# Shaping an antibody interface with a LytR/AlgR regulator

The target is a LytR/AlgR family response regulator transcription factor from Tellurirhabdus bombi.

Target sequence: MKKDILVYLTGEGNYTWLHYLDGNKHLTAQTLKFLQTLLPNYIRIHKSILVNPACIRMIRAFPDSLSGAVVLHDGTELPVSRRRWASMRGQLMRTHYSMKPAYS

Starting antibody Fv, with heavy and light chains each numbered sequentially: VH: QVQLVESGGGVVQPGRSLRLSCAASGFTLNSYHMHWVRQTTGKGLEWVAIIVKGSSSTYYADSVKGRLTISRDNSKNTLYLQMNSLRVEDTALYYCARLLVDDYGLPVGLDIWGQGTMVTVSS VL: DIQMTQSPSTLSASVGDRVTITCRASQSIGDFLAWYQQKPGKAPNLLIYKASNLESGVPSRFSGSGSGTEFTLTISSLQPDDFATYYCQQNADFLTFGQGTRVEIK

Here is the predicted structure of the unmutated complex.
């Protein structure tokens, strides 16, 4: 019954990797688009990346390239696509992020 | 003990509205993704809508988007389908259904269904 | 859209027969396939999820197999209670149902 915290999802074609806080990964044949509909609080930061906002430590902006990244508590950096950065940076930058990983 | 019971079906003219209800017992609706699915003799089973567990987030099949609205009243443990601008092709037996998930929380099928409520749209 | 095609549409068999129903997906769905049984005047019942896992309370004469695009439901020895319509359903990308297979007892 104990399930570790789902941190982010990465899509490749019709398959999706689920990435957990303990470092475990799980591959599913379900699409990132479908799984996103079941995770309304998660943030689609890239065409292939959906992130649990409770697991974000900070946002890093790259003004020269008009882009940014999400930095997770373990130091992992996930790119925000240029198109999504343009539309989402205000939301991402004003969100208050915990200094500790979220627990469900 | 786990049960879903639909009600509110009837015969209506095109362009009219109807609201379906789905009362749940034996479990908390808000803890599960809930769906409406409809059935006709010509098209068989067709998914209609989902409301996401623990939220007000909803998604719809293209054939009903903008006309049908799924909602949930947690205090009554009841799911609703508001049906507006009804068309003849909306004639069907409407079921509410509960989504089964696996150990990863991934959807695998619909494990609890109601008995259905019939909607007939006839000019 | 992932389309699901069942065959046959109708099947006549005697009690005791081995019955096989097939379901084909228009693209790979891994093992994200469910089978439902529906008796006249009743709601569908989940029989099998994830291609091969029997739902609780389902008799062991039912089995499912397949992955990717091709799937089968097998009833090893048909019983009078198995007279019903069977549907497959993918849940890899939202939900799509096959058109159904009606099993008639001779």
């Amino acid at each position: 019954m104990k399930k570790d915290i789902l941190v982010y999802l990465t899509g490749e074609g019709n398959y999706t990797w689920l990435h957990y806080l303990d470092g475990n990964k799980h591959l599913t044949a379900q699409t990132l688009k479908f799984l996103q509909t079941l995770l309304p609080n998660y943030i689609r930061i890239h065409k292939s990346i959906l992130v649990n906002p409770a697991c974000i430590r900070m946002i890093r902006a790259f003004p020269d390239s008009l882009s940014g990244a999400v930095v997770l508590h373990d130091g992992t950096e996930l790119p925000v696509s240029r198109r999504r950065w343009a539309s989402m940076r205000g939301q991402l930058m004003r969100t208050h992020y915990s200094m500790k990983p979220a627990y469900s | 003990q786990v049960q879903l019971v639909e009600s509110g079906g009837g015969v209506v003219q095109p362009g009219r509205s109807l609201r379906l209800s789905c009362a749940a017992s034996g479990f908390t609706l808000n803890s599960y993704h809930m769906h409406w699915v409809r059935q006709t003799t010509g098209k068989g089973l067709e998914w209609v809508a989902i409301i996401v567990k623990g939220s007000s987030s909803t998604y719809y099949a293209d054939s009903v988007k903008g006309r049908l609205t799924i909602s949930r009243d947690n205090s009554k443990n009841t799911l609703y389908l508001q049906m507006n601008s009804l068309r003849v092709e909306d004639t069907a037996l409407y079921y509410c259904a509960r989504l089964l998930v696996d150990d990863y929380g991934l959807p695998v099928g619909l494990d609890i269904w109601g008995q259905g409520t019939m909607v007939t749209v006839s000019s | 859209d992932i389309q699901m095609t069942q065959s046959p549409s109708t099947l006549s068999a005697s009690v005791g027969d081995r019955v096989t129903i097939t379901c084909r997906a228009s693209q790979s769905i891994g093992d994200f396939l469910a089978w439902y049984q529906q008796k006249p005047g009743k709601a569908p019942n989940l029989l099998i999820y994830k291609a091969s896992n029997l739902e609780s309370g389902v008799p062991s004469r039912f089995s499912g197999s397949g992955s990717g695009t091709e799937f089968t439901l097998t009833i090893s020895s048909l019983q009078p209670d198995d007279f019903a319509t069977y549907y497959c359903q993918q849940n890899a990308d939202f939900l799509t149902f096959g058109q159904g297979t009606r099993v008639e007892i001779k």

However plausible they look, the structures and binding effects described here are computed predictions, not measurements.

## The CDR3 loops at the target helix

Problem 1. What does heavy P107V/light F94L do to the starting design?

Solution. The pair is predicted to weaken binding. Heavy V107 lacks the proline's backbone hydrogen bond to target Q30. Light L94 still touches target F34 but misses K33 and T37, which the larger ring reaches. Either loss could matter. The starting design remains the template, the best design so far, on which each trial builds.

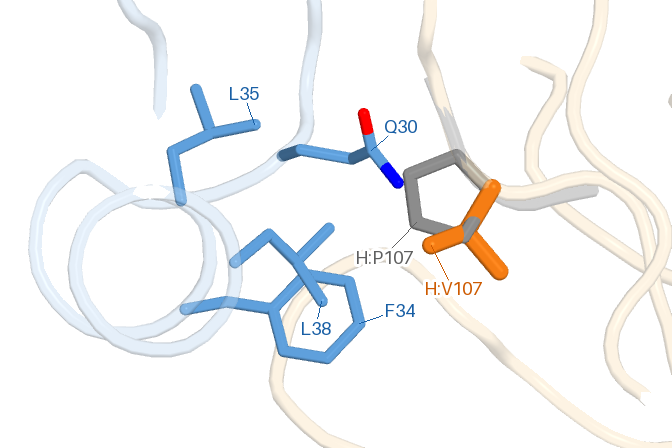
Heavy P107V, with the old side chain gray, the new one orange, and target Q30, F34, L35 and L38 blue. These views use one predicted model apiece and draw its polar contacts as dashes; the discussion ignores those that don't recur across predictions.

## Heavy CDR2 and the light CDR3 contacts

Problem 2. How does heavy V52L fare?

Solution. It is predicted to weaken binding. Leucine meets target L38 and P40 as valine does, but heavy H33 loses its contact with L38. The longer side chain may disturb a close fit among its neighbours.

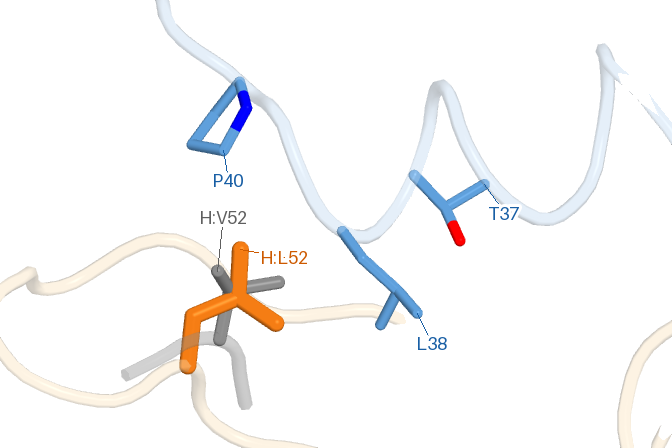
Heavy V52L beside target T37, L38 and P40.

Problem 3. What follows from heavy S57V/light F94L?

Solution. Predicted binding weakens. Heavy position 57 stays against target P40, while light L94 again gives up target K33 and T37. The repeat suggests that the aromatic ring matters, although the valine may share the blame.

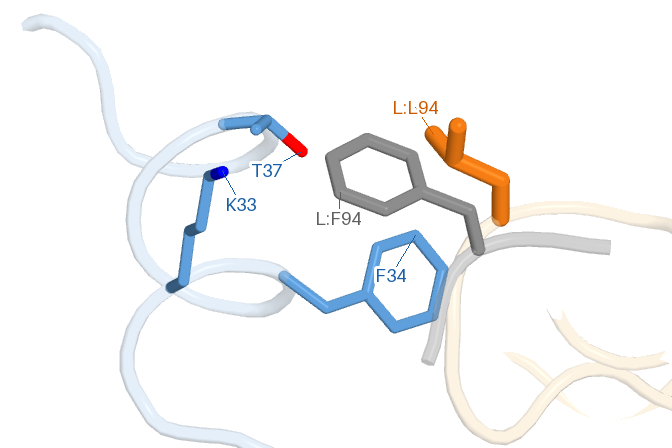
Light F94L with target K33, F34 and T37.

Problem 4. What is the effect of heavy Y59L?

Solution. This mutation is predicted to strengthen binding and enters the template. Both the aromatic tyrosine and the smaller, aliphatic leucine rest against target T37, so the contacts do not explain the gain.

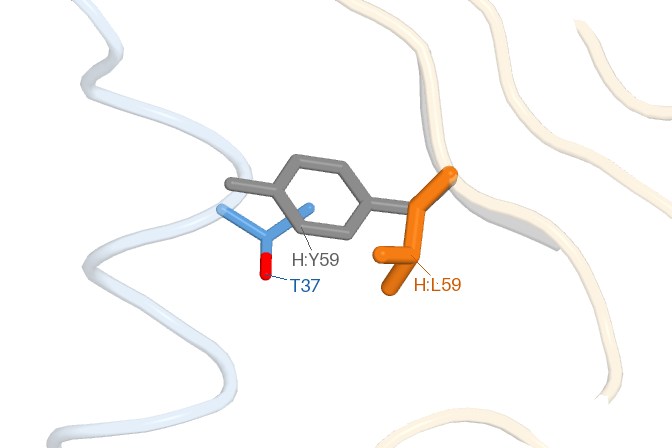
Heavy Y59L next to target T37.

Problem 5. How does the template respond to heavy S57D/light D93N?

Solution. Binding is predicted to weaken sharply. Heavy D57 still touches target P40 and light N93 keeps the hydrogen bond to target T31, but the antibody shifts on the target. Adding a negative charge at one site and removing one at another may alter the preferred orientation.

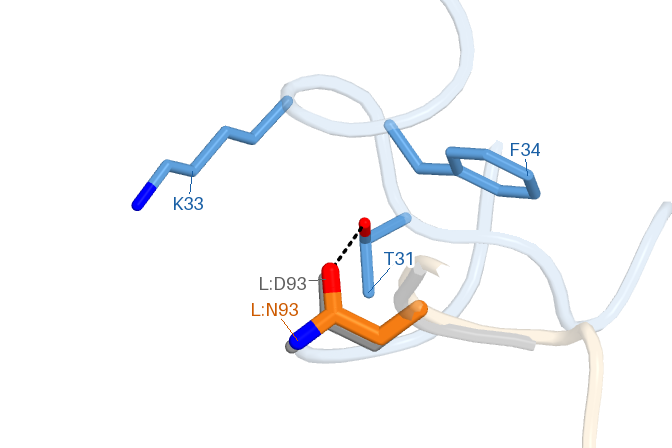
Light D93N near target T31, K33 and F34.

Problem 6. What does heavy S57I do alone?

Solution. It is predicted to weaken binding greatly. Contact with target P40 persists, but heavy L59 parts from target T37. A bulky, branched hydrophobe probably fits this spot less well than a small, polar serine.

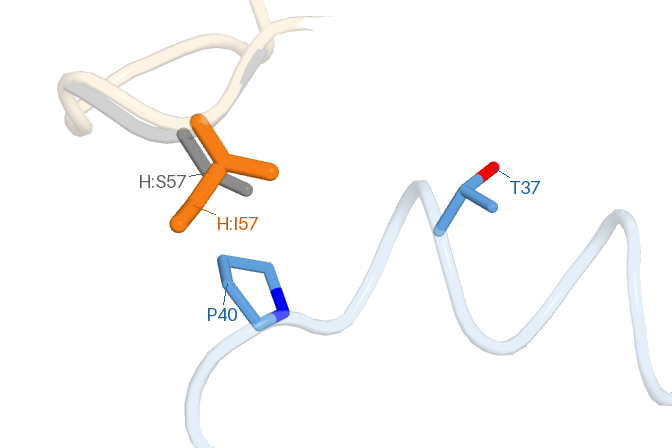
Heavy S57I beside target T37 and P40.

## The target's N-terminus and the antibody's outer loops

Problem 7. What comes of heavy D103Y?

Solution. Predicted binding is essentially unchanged, and the mutation is not kept. Aspartate only grazes target K3, whereas tyrosine lies against M1 and K2, with a hydrogen bond between its backbone and that of K2. Added contacts need not bring a net gain.

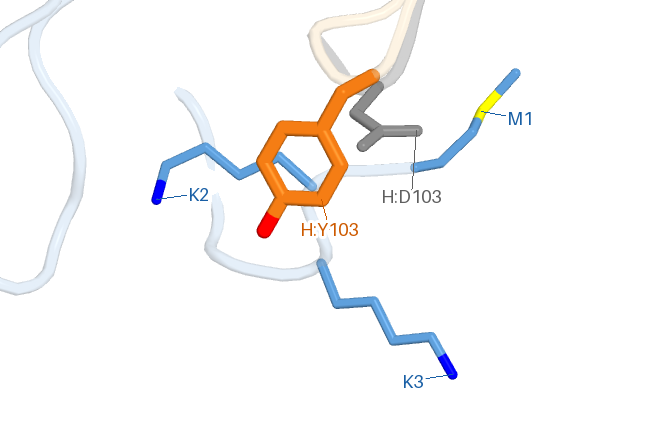
Heavy D103Y with target M1, K2 and K3.

Problem 8. How does heavy V52F/light G30I turn out?

Solution. Together they are predicted to weaken binding severely. In the template, heavy V52 sits against target L38 and P40, and light G30 skims target Y15 and A29. Both mutations add bulk, so crowding is plausible, but the variant cannot be placed reliably enough to read its contacts.

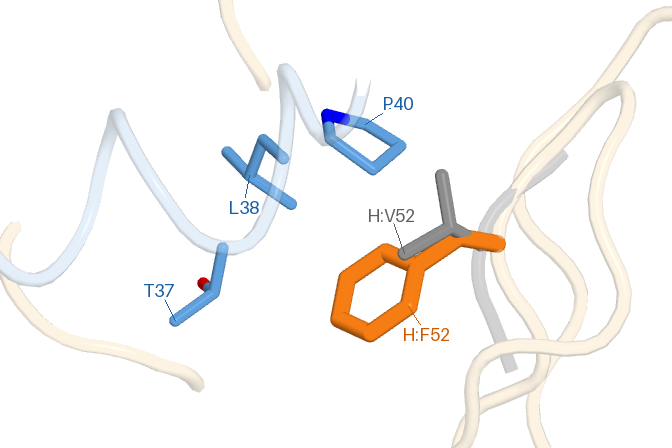
Heavy V52F near target T37, L38 and P40.

Problem 9. What happens with heavy S57V/light D93N?

Solution. A large weakening of binding is predicted. The mutated residues keep their respective contacts with target P40 and T31, while light S28 loses a hydrogen bond to target Y15. Both trials containing light D93N fare badly, but both also replace heavy S57, so the aspartate's role is unresolved.

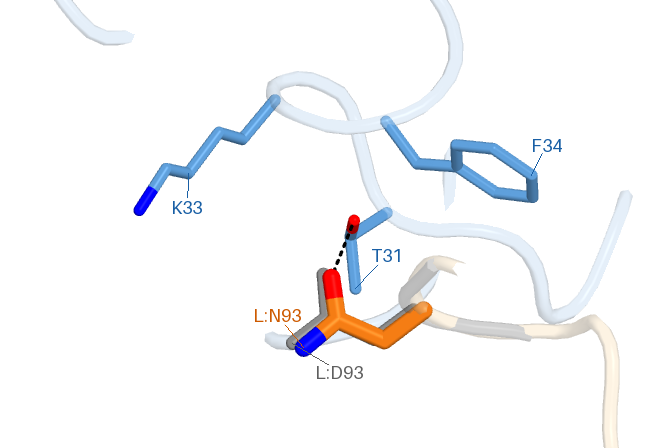
Light D93N alongside target T31, K33 and F34.

## Heavy CDR3 and its neighbours

Problem 10. What results from heavy S57G/L106K?

Solution. The pair is predicted to weaken binding drastically, and no trustworthy bound arrangement emerges. Heavy L106 normally covers target L18, T28 and L35, a largely nonpolar patch where burying a lysine's charge would probably be costly. Glycine also removes the serine side chain near target P40.

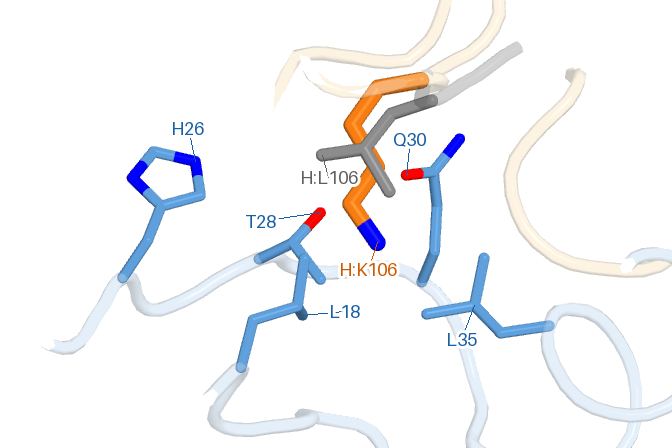
Heavy L106K, laid onto the earlier design's pose, with target L18, H26, T28, Q30 and L35.

Problem 11. Where does heavy L59Y/L99G lead?

Solution. It is predicted to strengthen binding and becomes the template. The restored heavy Y59 hydrogen-bonds to target K33 instead of touching T37. Heavy S57 gains a hydrogen bond to the target T37 backbone, heavy V52 trades target P40 for T37, and heavy L106 leaves target L35.

This design differs from the start only by heavy L99G, which therefore accounts for the gain over the start. Neither residue at that position touches the target consistently, so glycine presumably acts indirectly, perhaps by letting the loops settle differently.

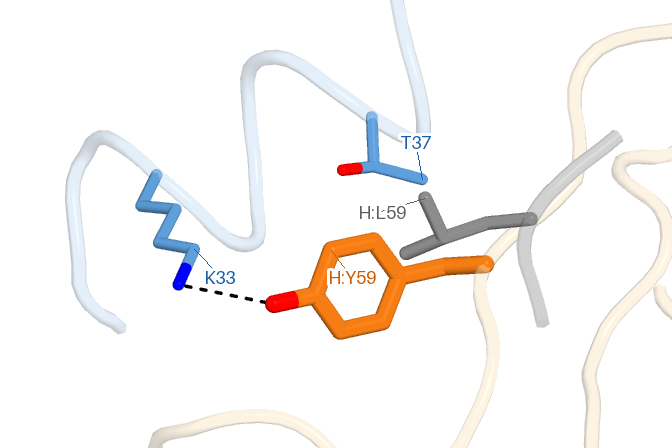
Heavy L59Y with target K33 and T37.

Problem 12. What does heavy D103Y/light F32K bring?

Solution. Binding is predicted to strengthen, and both mutations are carried forward. Heavy Y103 again engages target M1 and K2. Light K32 keeps the phenylalanine's contacts with target A29 and Q30 but leaves T28, and heavy L106 regains target L35. Heavy D103Y alone is neutral on an earlier template, so the gain may come from the lysine, the pairing or the new background.

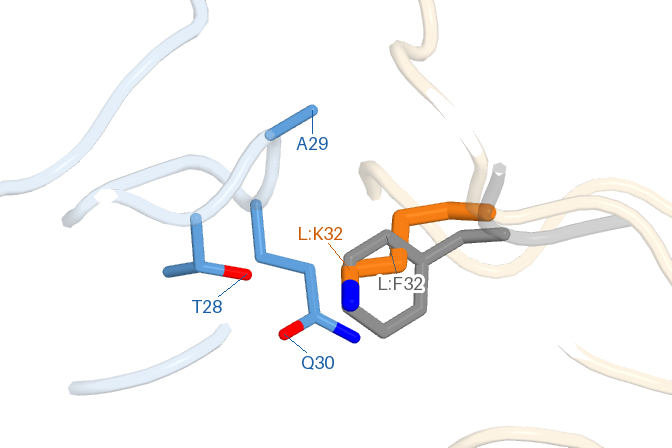
Light F32K beside target T28, A29 and Q30.

## The rim and centre of the interface

Problem 13. How does light G30I behave on its own?

Solution. It is predicted to weaken binding markedly. Isoleucine makes fuller contact with target Y15 and A29, but light K32 loses A29, and heavy Y103 loses its backbone hydrogen bond to target K2. Filling the space beside the glycine seems to displace more useful interactions.

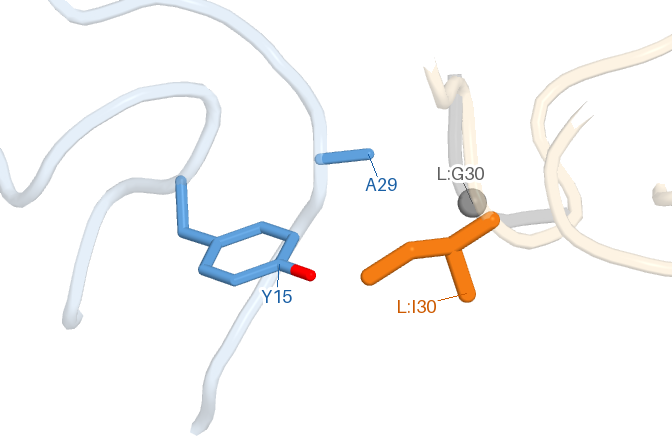
Light G30I next to target Y15 and A29.

Problem 14. What is the outcome of heavy Y103M/P107V?

Solution. Predicted binding weakens steeply. Methionine only brushes the target's N-terminus, without the backbone bond to K2. Heavy V107 retains the proline's contacts with target Q30, F34 and L38, yet nearby heavy Y104 and L106 lose target K2 and L35, respectively. Heavy S57 also loses its bond to target T37. Replacing a rigid proline may reshape the loop, but the mutations' effects cannot be separated.

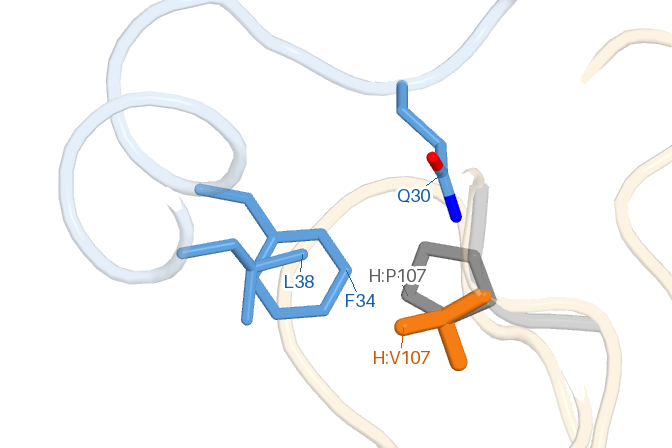
Heavy P107V with target Q30, F34 and L38.

Problem 15. How does heavy V52W/Y103N compare with the template?

Solution. It is predicted to weaken binding. Tryptophan adds contact with target F34 and a hydrogen bond to the T37 backbone, but heavy Y59 no longer rests against target K33. Asparagine preserves the backbone bond to target K2 without the ring's packing against M1 and K2. The losses apparently outweigh the additions.

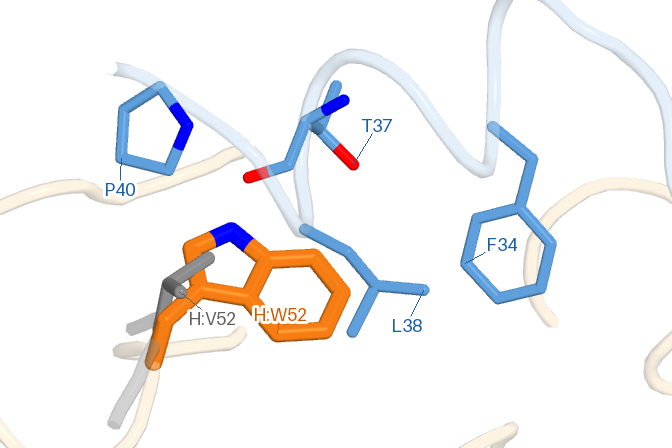
Heavy V52W among target F34, T37, L38 and P40.

## Light loops alongside heavy CDR3

Problem 16. What does light F94V/L95F do?

Solution. These mutations are predicted to weaken binding. Light F95 now presses against target F34, but light V94 scarcely reaches it and abandons K33 and T37. Heavy S57 and Y59 also lose their hydrogen bonds to the helix. A ring one position along seems a poor substitute.

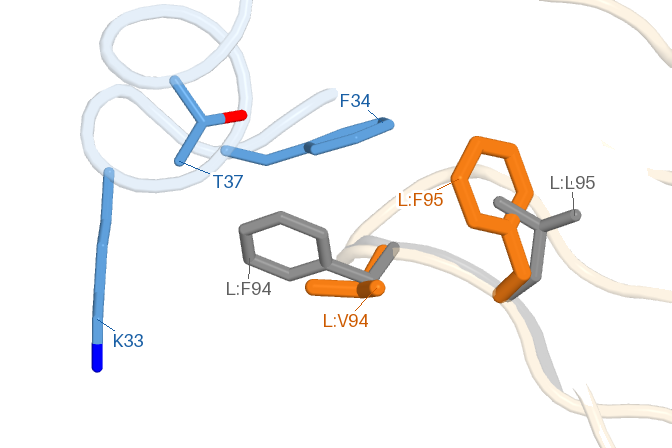
Light F94V/L95F near target K33, F34 and T37.

Problem 17. What follows from heavy L106I/light S28G?

Solution. Binding is predicted to weaken greatly. Isoleucine, which branches closer to the backbone, hardly reaches target T28 and L35, suggesting that shape matters as well as hydrophobicity. Light G28 replaces the serine's hydrogen bond to target Y15 with a backbone bond to N14. Either mutation could be responsible.

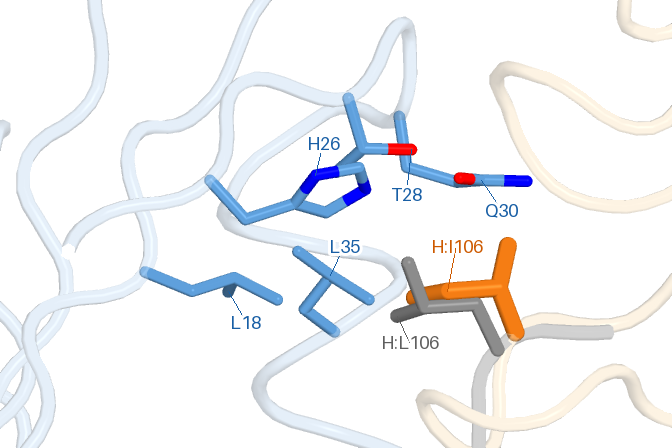
Heavy L106I with target L18, H26, T28, Q30 and L35.

Problem 18. How does heavy D102N/light F94A fare?

Solution. The combination is predicted to weaken binding. Heavy position 102 makes no lasting target contact with either residue. Light A94 keeps only a glancing touch on target F34, while heavy V52 and Y59 lose their packing against target T37 and K33, respectively. The missing ring is the likelier cause, though it is not tested alone.

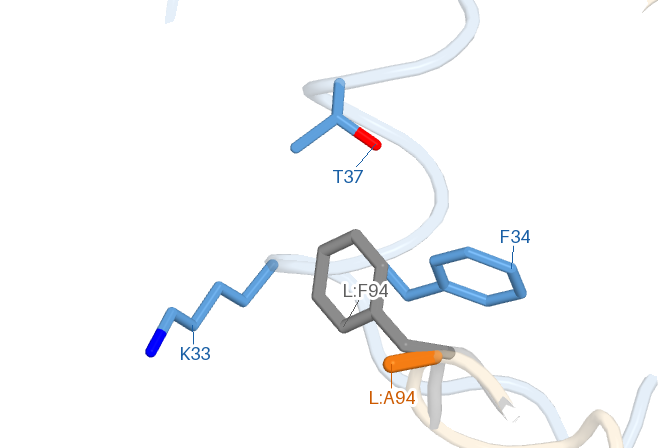
Light F94A beside target K33, F34 and T37.

## The whole interface

The best design is the template from trial 12, carrying heavy L99G/D103Y and light F32K. It is predicted to bind far more strongly than the start.

Final sequence: VH: QVQLVESGGGVVQPGRSLRLSCAASGFTLNSYHMHWVRQTTGKGLEWVAIIVKGSSSTYYADSVKGRLTISRDNSKNTLYLQMNSLRVEDTALYYCARGLVDYYGLPVGLDIWGQGTMVTVSS VL: DIQMTQSPSTLSASVGDRVTITCRASQSIGDKLAWYQQKPGKAPNLLIYKASNLESGVPSRFSGSGSGTEFTLTISSLQPDDFATYYCQQNADFLTFGQGTRVEIK

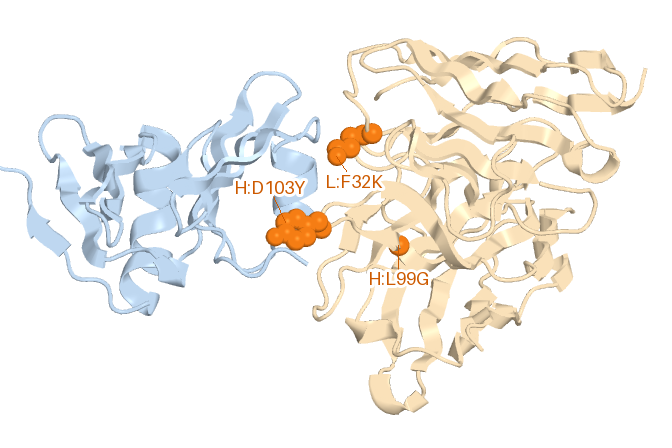
The final complex, with the target pale blue, the antibody pale orange, and side chains that differ from the start as orange spheres.

The predictions favor a closely fitted cover for the target helix: aromatic light F94 against K33, F34 and T37, heavy P107 against F34 and L38, and compact heavy V52 against T37 and L38. Next to these, a leucine at heavy 106 suits target T28 and L35, while the rings of heavy Y103 and Y104 extend the interface to the target's N-terminus, Y20 and H26.

Polar contacts surround this cover. The hydroxyl-bearing heavy S57, heavy Y59 and light S28 bond to target T37, K33 and Y15, respectively, and light N91, A92 and D93 hold target Q30 and T31. The predictions also favor glycine at heavy 99, and lysine at light 32 when paired with heavy Y103.

They argue against extra bulk at heavy 52, heavy 57 and light 30. On the less direct evidence of paired mutations, they also discourage shrinking light F94, neutralizing light D93, or replacing heavy L106 or P107. A new contact is best judged alongside whatever it displaces.